Q: The target is the serine-protein kinase RsbW from Cyanobacteriota: MVKQEHLVVASRLDVVSQVQHWFQETCQSLDADLYWIKDHIDRLNLALTEGFTNAVRHAHAELPPETSIDIDLALSSQQVEIRIWDYGQPFNPDQLQEPKPGTLLNSGYGWFLLRRLADRVTYQRVTGERNCLSIIKYGR

The starting minibinder is: PEEILKKFGVEVNLKEITFEEAFKIGEKIAEKYKKDKKKLKKAVKKAKKFASKLIDTSPEAQKARAALLQFVVAAEAQ

Predicted complex (target, then binder):
Amino acid sequence: MVKQEHLVVASRLDVVSQVQHWFQETCQSLDADLYWIKDHIDRLNLALTEGFTNAVRHAHAELPPETSIDIDLALSSQQVEIRIWDYGQPFNPDQLQEPKPGTLLNSGYGWFLLRRLADRVTYQRVTGERNCLSIIKYGR
Amino acid sequence: PEEILKKFGVEVNLKEITFEEAFKIGEKIAEKYKKDKKKLKKAVKKAKKFASKLIDTSPEAQKARAALLQFVVAAEAQ
Repeated sequence: MVKQEHLVVASRLDVVSQVQHWFQETCQSLDADLYWIKDHIDRLNLALTEGFTNAVRHAHAELPPETSIDIDLALSSQQVEIRIWDYGQPFNPDQLQEPKPGTLLNSGYGWFLLRRLADRVTYQRVTGERNCLSIIKYGR
Repeated sequence: PEEILKKFGVEVNLKEITFEEAFKIGEKIAEKYKKDKKKLKKAVKKAKKFASKLIDTSPEAQKARAALLQFVVAAEAQ
């Protein structure tokens, strides 16, 4: 069974609580095969928050605050996937090494922390105009 | 942001430290609570709550958030 949800918000930090609330409400009414997700809600909320603030603060830094951020949530017995879509410049994380102490700049801390909060994190240009941050936590 | 870290037993001037030093503070908090699992669980829950709300754009807020998130990651790896 897969539960899928979608949210569109403006690119502003003051809507972060709306995004967090939406995520928490989505996780309140879970079928039995999704109950494993309840043990990870706090960590996934932190990952969602980090990914969203990266989209606003960095990807959309030079874009208007009304620029859309789309968020997809897919819940299954096997995994949770959070997708955060932005209109920023293409960014190739394969060219970045894992940040070393004392070398982190704007993009490094968020990426580094996300990869410790979740099991798989990718950031790719998926369509001609949008990038997708994918955050996956596996069921075990 | 400095006031939040005081709740975890840390007094620091966030303007005077690097992100690397802030990150290491998170590890030190995890080590401090290592032997008291009950207090550790309570502190981790509190840290998650503060980190989810600490989204100010200032470098100080970002350093505090980084410290709290590293604490959470390190503590839950124990």

A: All structures and outcomes here come from computational prediction, with nothing measured in an assay.

Q: What happens with threonine in place of the binder's Ile55?

A: The swap is predicted to destabilize the complex severely. Ile55 sits in a loop and rests against the target's Val16, whereas the mutant cannot be placed reliably on the target. Threonine is smaller and more polar, so it probably covers that hydrophobic spot poorly.

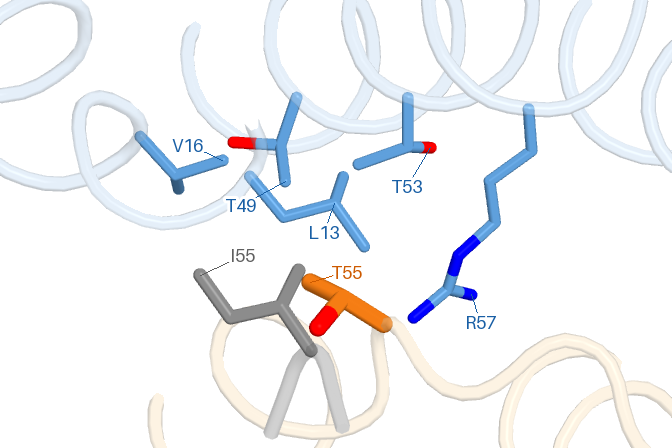
Threonine (orange) in place of Ile55 (gray), with target residues in blue, including Val16, Thr53 and Arg57. In every panel, a dashed line is a polar contact in that particular model; the description keeps to bonds found in a majority of the models.

Q: And tyrosine in place of Leu69?

A: The modelled interaction gets much weaker. From helix 4, Leu69 nestles among the target's Leu46, Glu50 and Leu113. With tyrosine, no convincing arrangement of the complex emerges, which suggests that the ring is too bulky for this site.

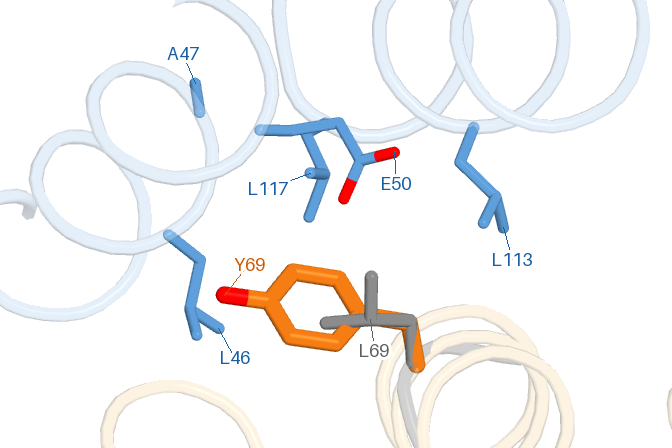
Tyrosine in place of Leu69, overlaid on the earlier pose near the target's Leu46, Glu50 and Leu113.

Q: How does glutamate in place of Arg65 fare?

A: It is far inferior by the score. Arg65, on helix 4, forms a salt bridge with the target's Glu50. Reversing the charge would bring two carboxylates together, a plausible reason why the mutant has no dependable pose.

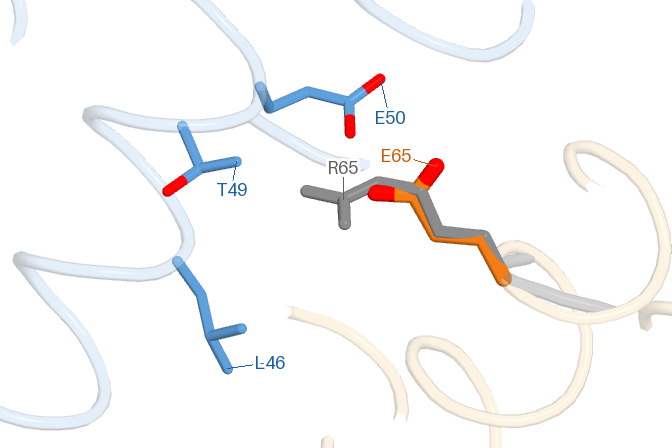
Glutamate in place of Arg65, overlaid on the earlier pose near the target's Leu46, Thr49 and Glu50.

Q: What about arginine in place of Phe19?

A: This mutant underperforms in silico. Phe19, on helix 2, lies against the target's Tyr109, and with arginine the binder's placement becomes uncertain. The patch seems to prefer a nonpolar ring to a flexible, charged side chain.

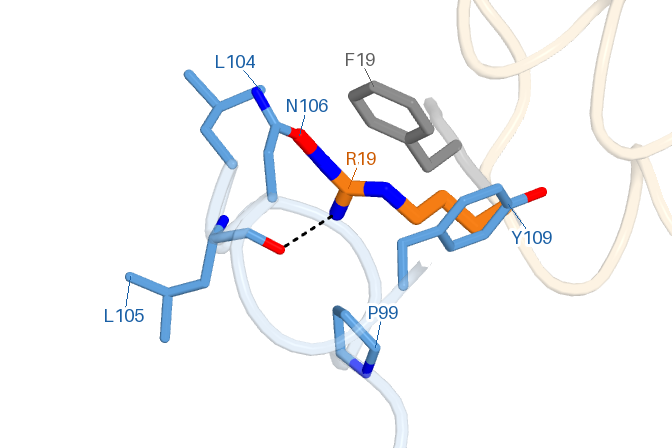
Arginine in place of Phe19, with the target's Leu104, Asn106 and Tyr109.

Q: What does phenylalanine in place of Ala74 do?

A: It is predicted to be strongly deleterious, so the starting design remains the incumbent. Ala74, on helix 4, has no consistent contact with the target, and the mutant has no trustworthy pose. Contacts do not explain this, though a large ring might disturb the binder's own packing.

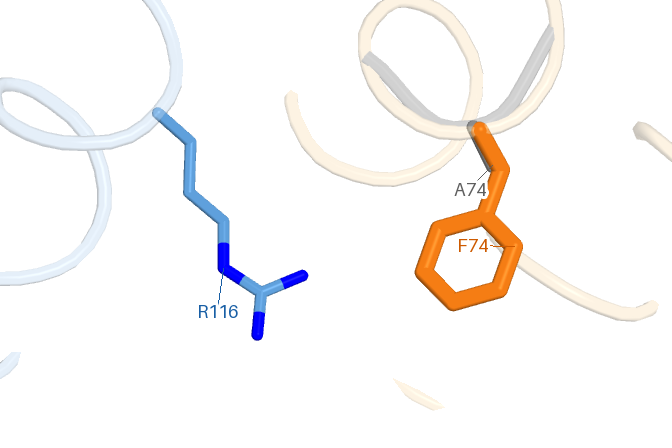
Phenylalanine in place of Ala74, overlaid on the earlier pose with the target's Arg116.

Q: And isoleucine in place of Phe23?

A: The swap is predicted to be neutral and is not kept. Phe23, on helix 2, touches the target's Phe112 and Leu113. Isoleucine meets the target's Tyr109 instead, while the binder's Gln70 gains a hydrogen bond to the target's Arg116. The gains may offset the losses.

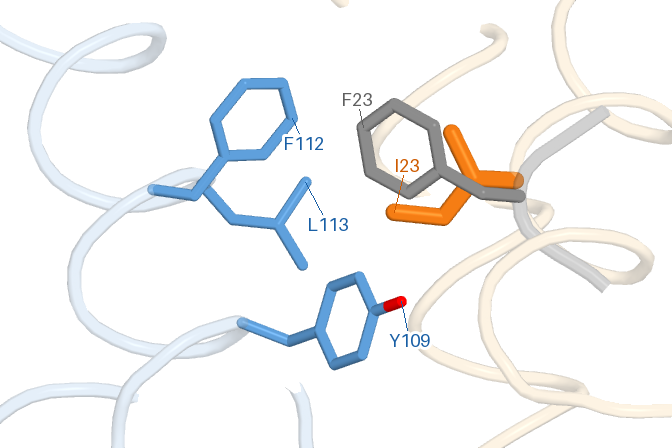
Isoleucine in place of Phe23, with the target's Tyr109, Phe112 and Leu113.

Q: What comes of aspartate in place of Thr57?

A: It is predicted to stabilize the complex, and this mutant becomes the incumbent. The loop threonine only grazes the target's Leu13 and Arg57. Aspartate forms a salt bridge with that arginine, and the binder's neighboring Asp56 gains a backbone hydrogen bond to it. A complementary charge appears to turn a marginal contact into a useful one.

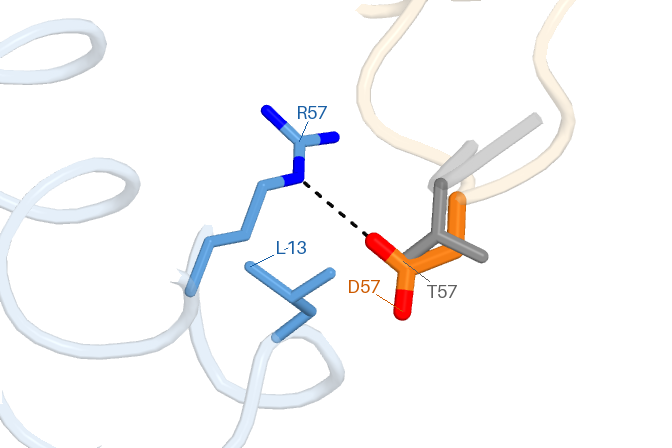
Aspartate in place of the binder's Thr57, with the target's Leu13 and Arg57.

Q: On that background, how does proline in place of Arg65 do?

A: It underperforms in silico by a wide margin. The arginine pairs with the target's Glu50, while the mutant finds no reliable position. Proline can also distort a helix, but since glutamate fares badly here too, the missing positive charge is a likely common cause.

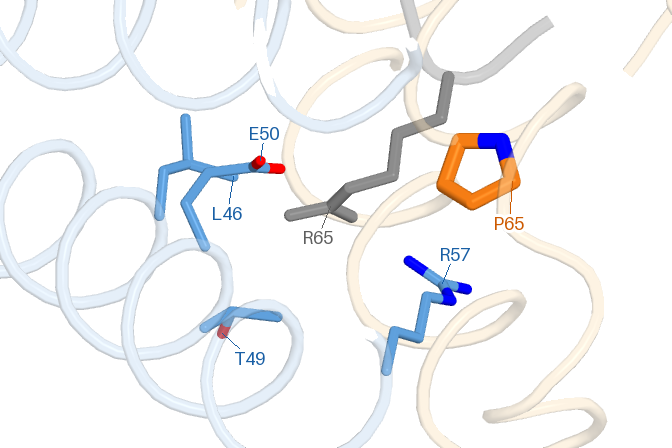
Proline in place of Arg65, overlaid on the earlier pose near the target's Leu46, Glu50 and Arg57.

Q: And isoleucine in place of Leu69?

A: The modelled interaction gets stronger, and the swap joins Asp57 in the incumbent. Leucine contacts the target's Leu46, Glu50 and Leu113, whereas isoleucine settles against its Leu113 and Leu117. Elsewhere, the binder's Gln62 loses touch with the target's Arg57, as does the binder's Val73 with Leu117. Taken with the tyrosine result, this suggests that the shape of the hydrophobic fit matters more than the number of contacts.

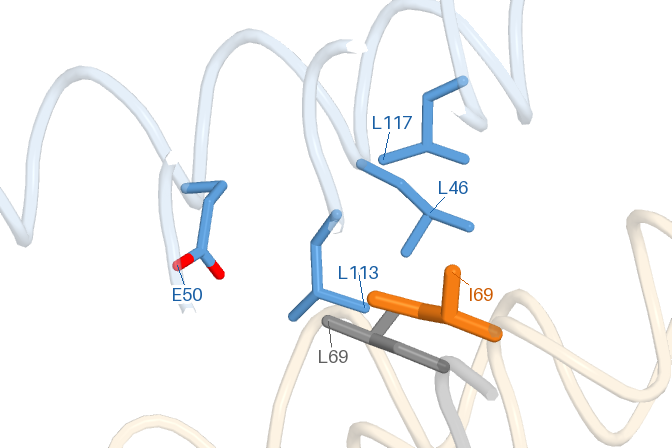
Isoleucine in place of Leu69, with the target's Leu46, Glu50, Leu113 and Leu117.

Q: What does threonine in place of Ile55 do in this incumbent?

A: It is predicted to be deleterious. Ile55 now lies against the target's Val16 and Thr53 and makes a backbone hydrogen bond to its Arg57. Threonine keeps that bond and the Val16 contact but no longer reaches Thr53. Both backgrounds thus point to a need for isoleucine's larger nonpolar surface.

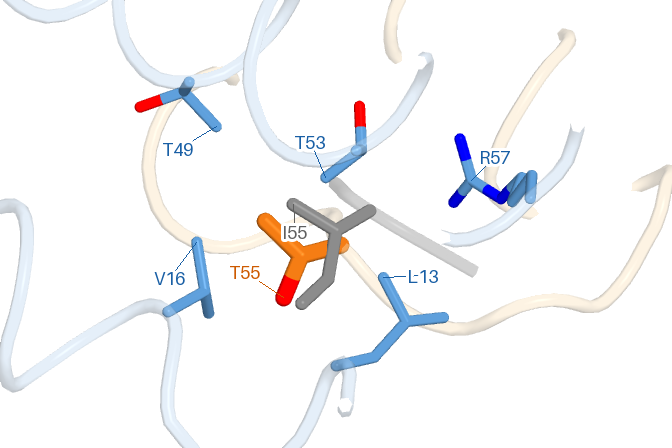
Threonine in place of Ile55, with the target's Val16, Thr53 and Arg57.

Q: How about lysine in place of Phe23?

A: The mutant is about level by the score, and the incumbent stays. Here Phe23 touches the target's Tyr109 and Leu113. Lysine retains Tyr109 and adds a salt bridge to the target's Glu98, but also approaches the target's positively charged Arg116. The binder's Ile69 picks up a contact with the target's Glu50 as well. Attraction, repulsion and altered packing may roughly cancel.

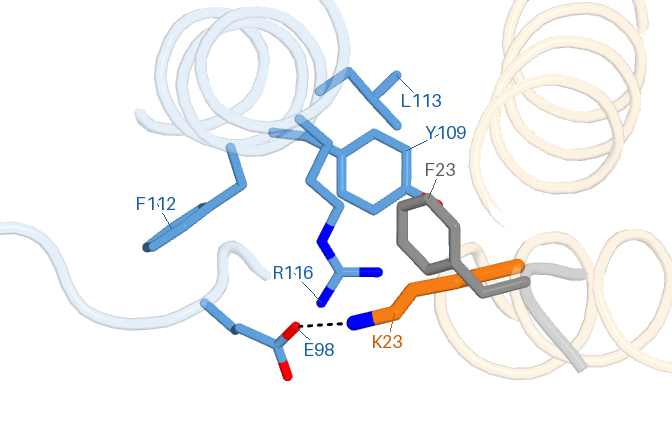
Lysine in place of Phe23, with the target's Glu98, Tyr109, Leu113 and Arg116.

Q: What happens with glycine in place of Gln70?

A: This mutant outperforms the incumbent in silico and replaces it. Gln70, on helix 4, hydrogen-bonds to the target's Arg116, while glycine makes no lasting target contact. However, the binder's Phe19 gains contacts with the target's Phe112 and Leu113. Removing the side chain may let these hydrophobic surfaces settle together, outweighing both the lost bond and glycine's usual cost in a helix.

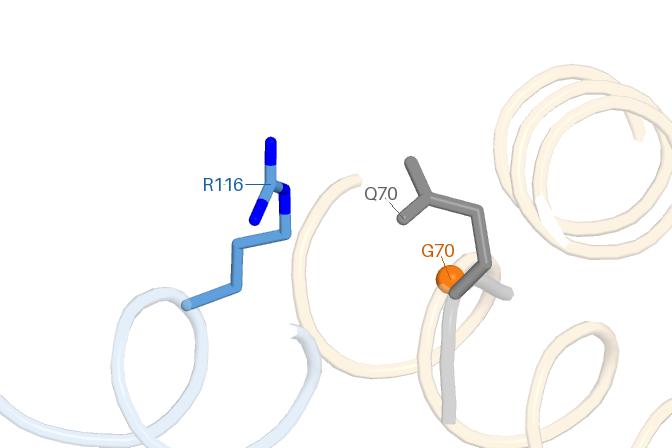
Glycine in place of Gln70, with the target's Arg116.

Q: And leucine in place of Gln62?

A: The modelled interaction is essentially unchanged, so glutamine stays. From helix 4, Gln62 hydrogen-bonds to the target's Asn106 and leans on its Tyr109. Leucine preserves only the tyrosine contact, so the hydrogen bond may be worth little, or nonpolar packing may make up for it.

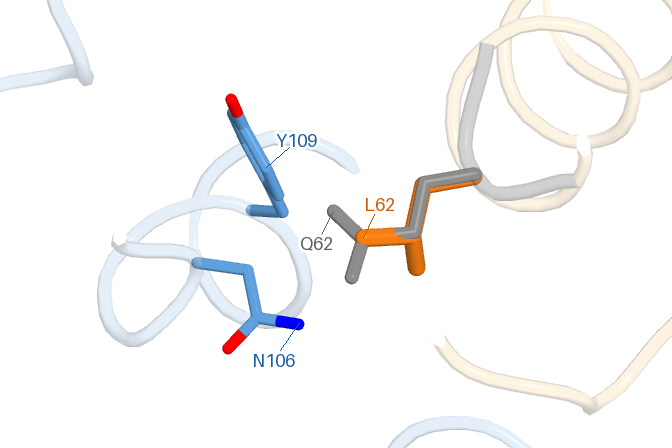
Leucine in place of Gln62, with the target's Asn106 and Tyr109.

Q: What is the effect of tryptophan in place of Asp56?

A: It is inferior by the score. The loop residue Asp56 just brushes the target's Arg57. Tryptophan makes a backbone hydrogen bond to that arginine, but the binder's Asp57 stops packing against it. The binder's Arg65 also ends up farther from that like charge and hydrogen-bonds to the backbone of the target's Leu46. The bulky ring may unsettle the loop at a cost that these apparent gains cannot repay.

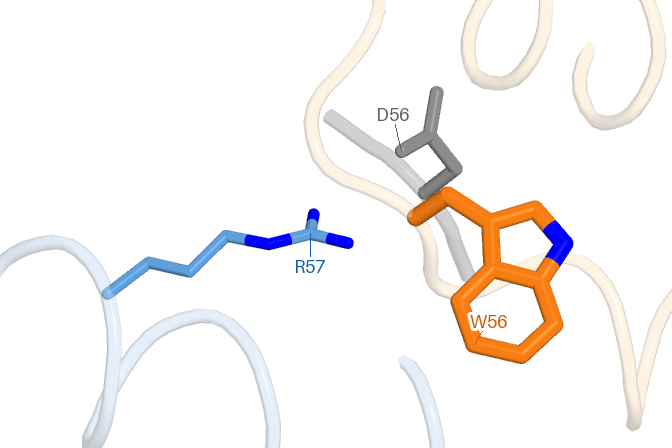
Tryptophan in place of Asp56, with the target's Arg57.

Q: How does tyrosine in place of Pro59 turn out?

A: The swap is predicted to destabilize the complex. Pro59, early in helix 4, rests on the target's Leu104. Tyrosine keeps that contact, hydrogen-bonds to the same residue's backbone and reaches the target's Leu105. The binder's Arg65 gains a hydrogen bond to the target's Leu46 backbone, packs against its Glu50 and clears its Arg57, but the binder's Phe19 loses the target's Phe112. That aromatic contact, or proline's rigidity, may matter more than the additions.

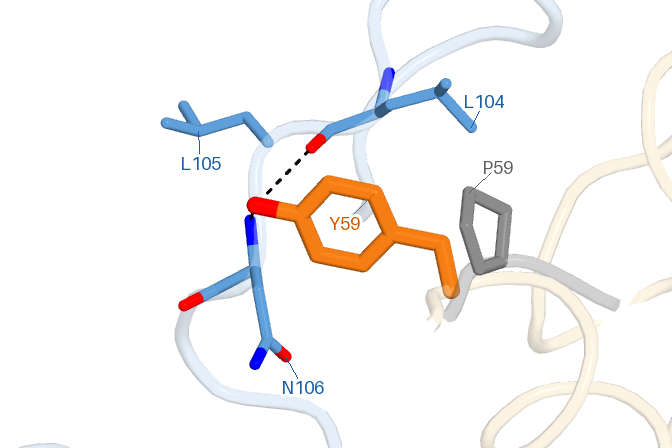
Tyrosine in place of Pro59, with the target's Leu104, Leu105 and Asn106.

Q: And serine in place of Asp56?

A: It is predicted to be neutral and is not carried forward. Where aspartate only skims the target's Arg57, serine makes a backbone hydrogen bond to it. Tryptophan makes that bond too, so the bond seems to offer little, and tryptophan's penalty more likely reflects bulk than lost charge.

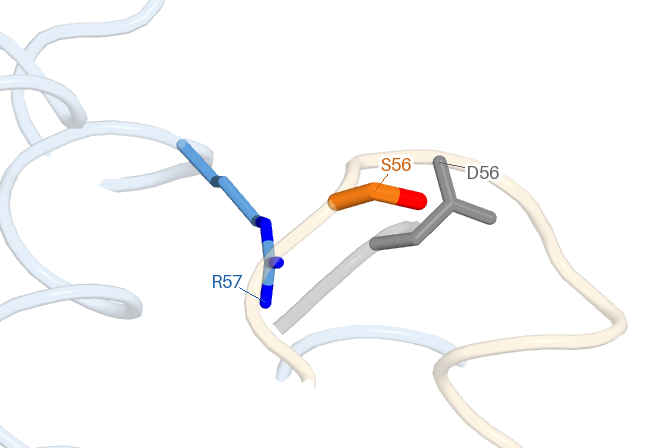
Serine in place of Asp56, with the target's Arg57.

Q: Which design comes out best overall?

A: The one with aspartate in place of Thr57, isoleucine in place of Leu69 and glycine in place of Gln70. It is far superior to the start by the score, and its interface is predicted with confidence.

Its sequence is: PEEILKKFGVEVNLKEITFEEAFKIGEKIAEKYKKDKKKLKKAVKKAKKFASKLIDDSPEAQKARAALIGFVVAAEAQ

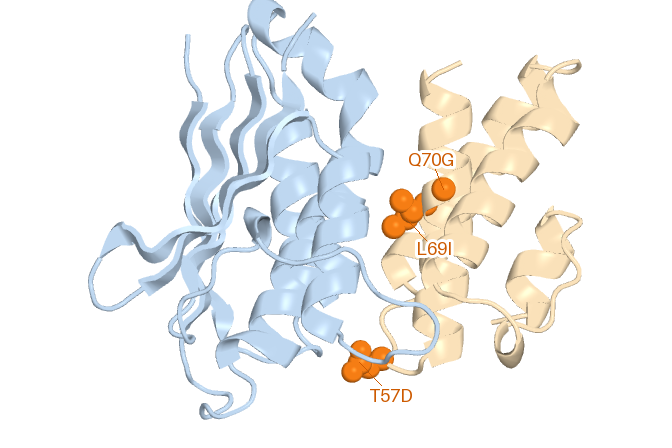
The whole final complex, with the target pale blue, the binder pale orange and the side chains that differ from the start as orange spheres.

Q: What does this target want from a binder?

A: The predictions favor well-fitted hydrophobic side chains: Ile69 against the target's Leu113 and Leu117, Phe19 against its Tyr109, Phe112 and Leu113, and Ile55 against its Val16. They also favor complementary charges, with the binder's Arg65 facing the target's Glu50 and the binder's Asp57 facing the target's Arg57. The binder's Glu76 pairs with the target's Arg43, though no mutant tests this. On the binder, glycine is preferred to glutamine at 70 and proline to tyrosine at 59, while 23 and 62 tolerate the alternatives tried.

The predictions argue against large rings at binder positions 56, 59, 69 and 74, threonine at 55, arginine at 19, and glutamate or proline at 65. An added hydrogen bond is no guarantee of stronger predicted binding, so each swap is best judged by what it does across the whole interface.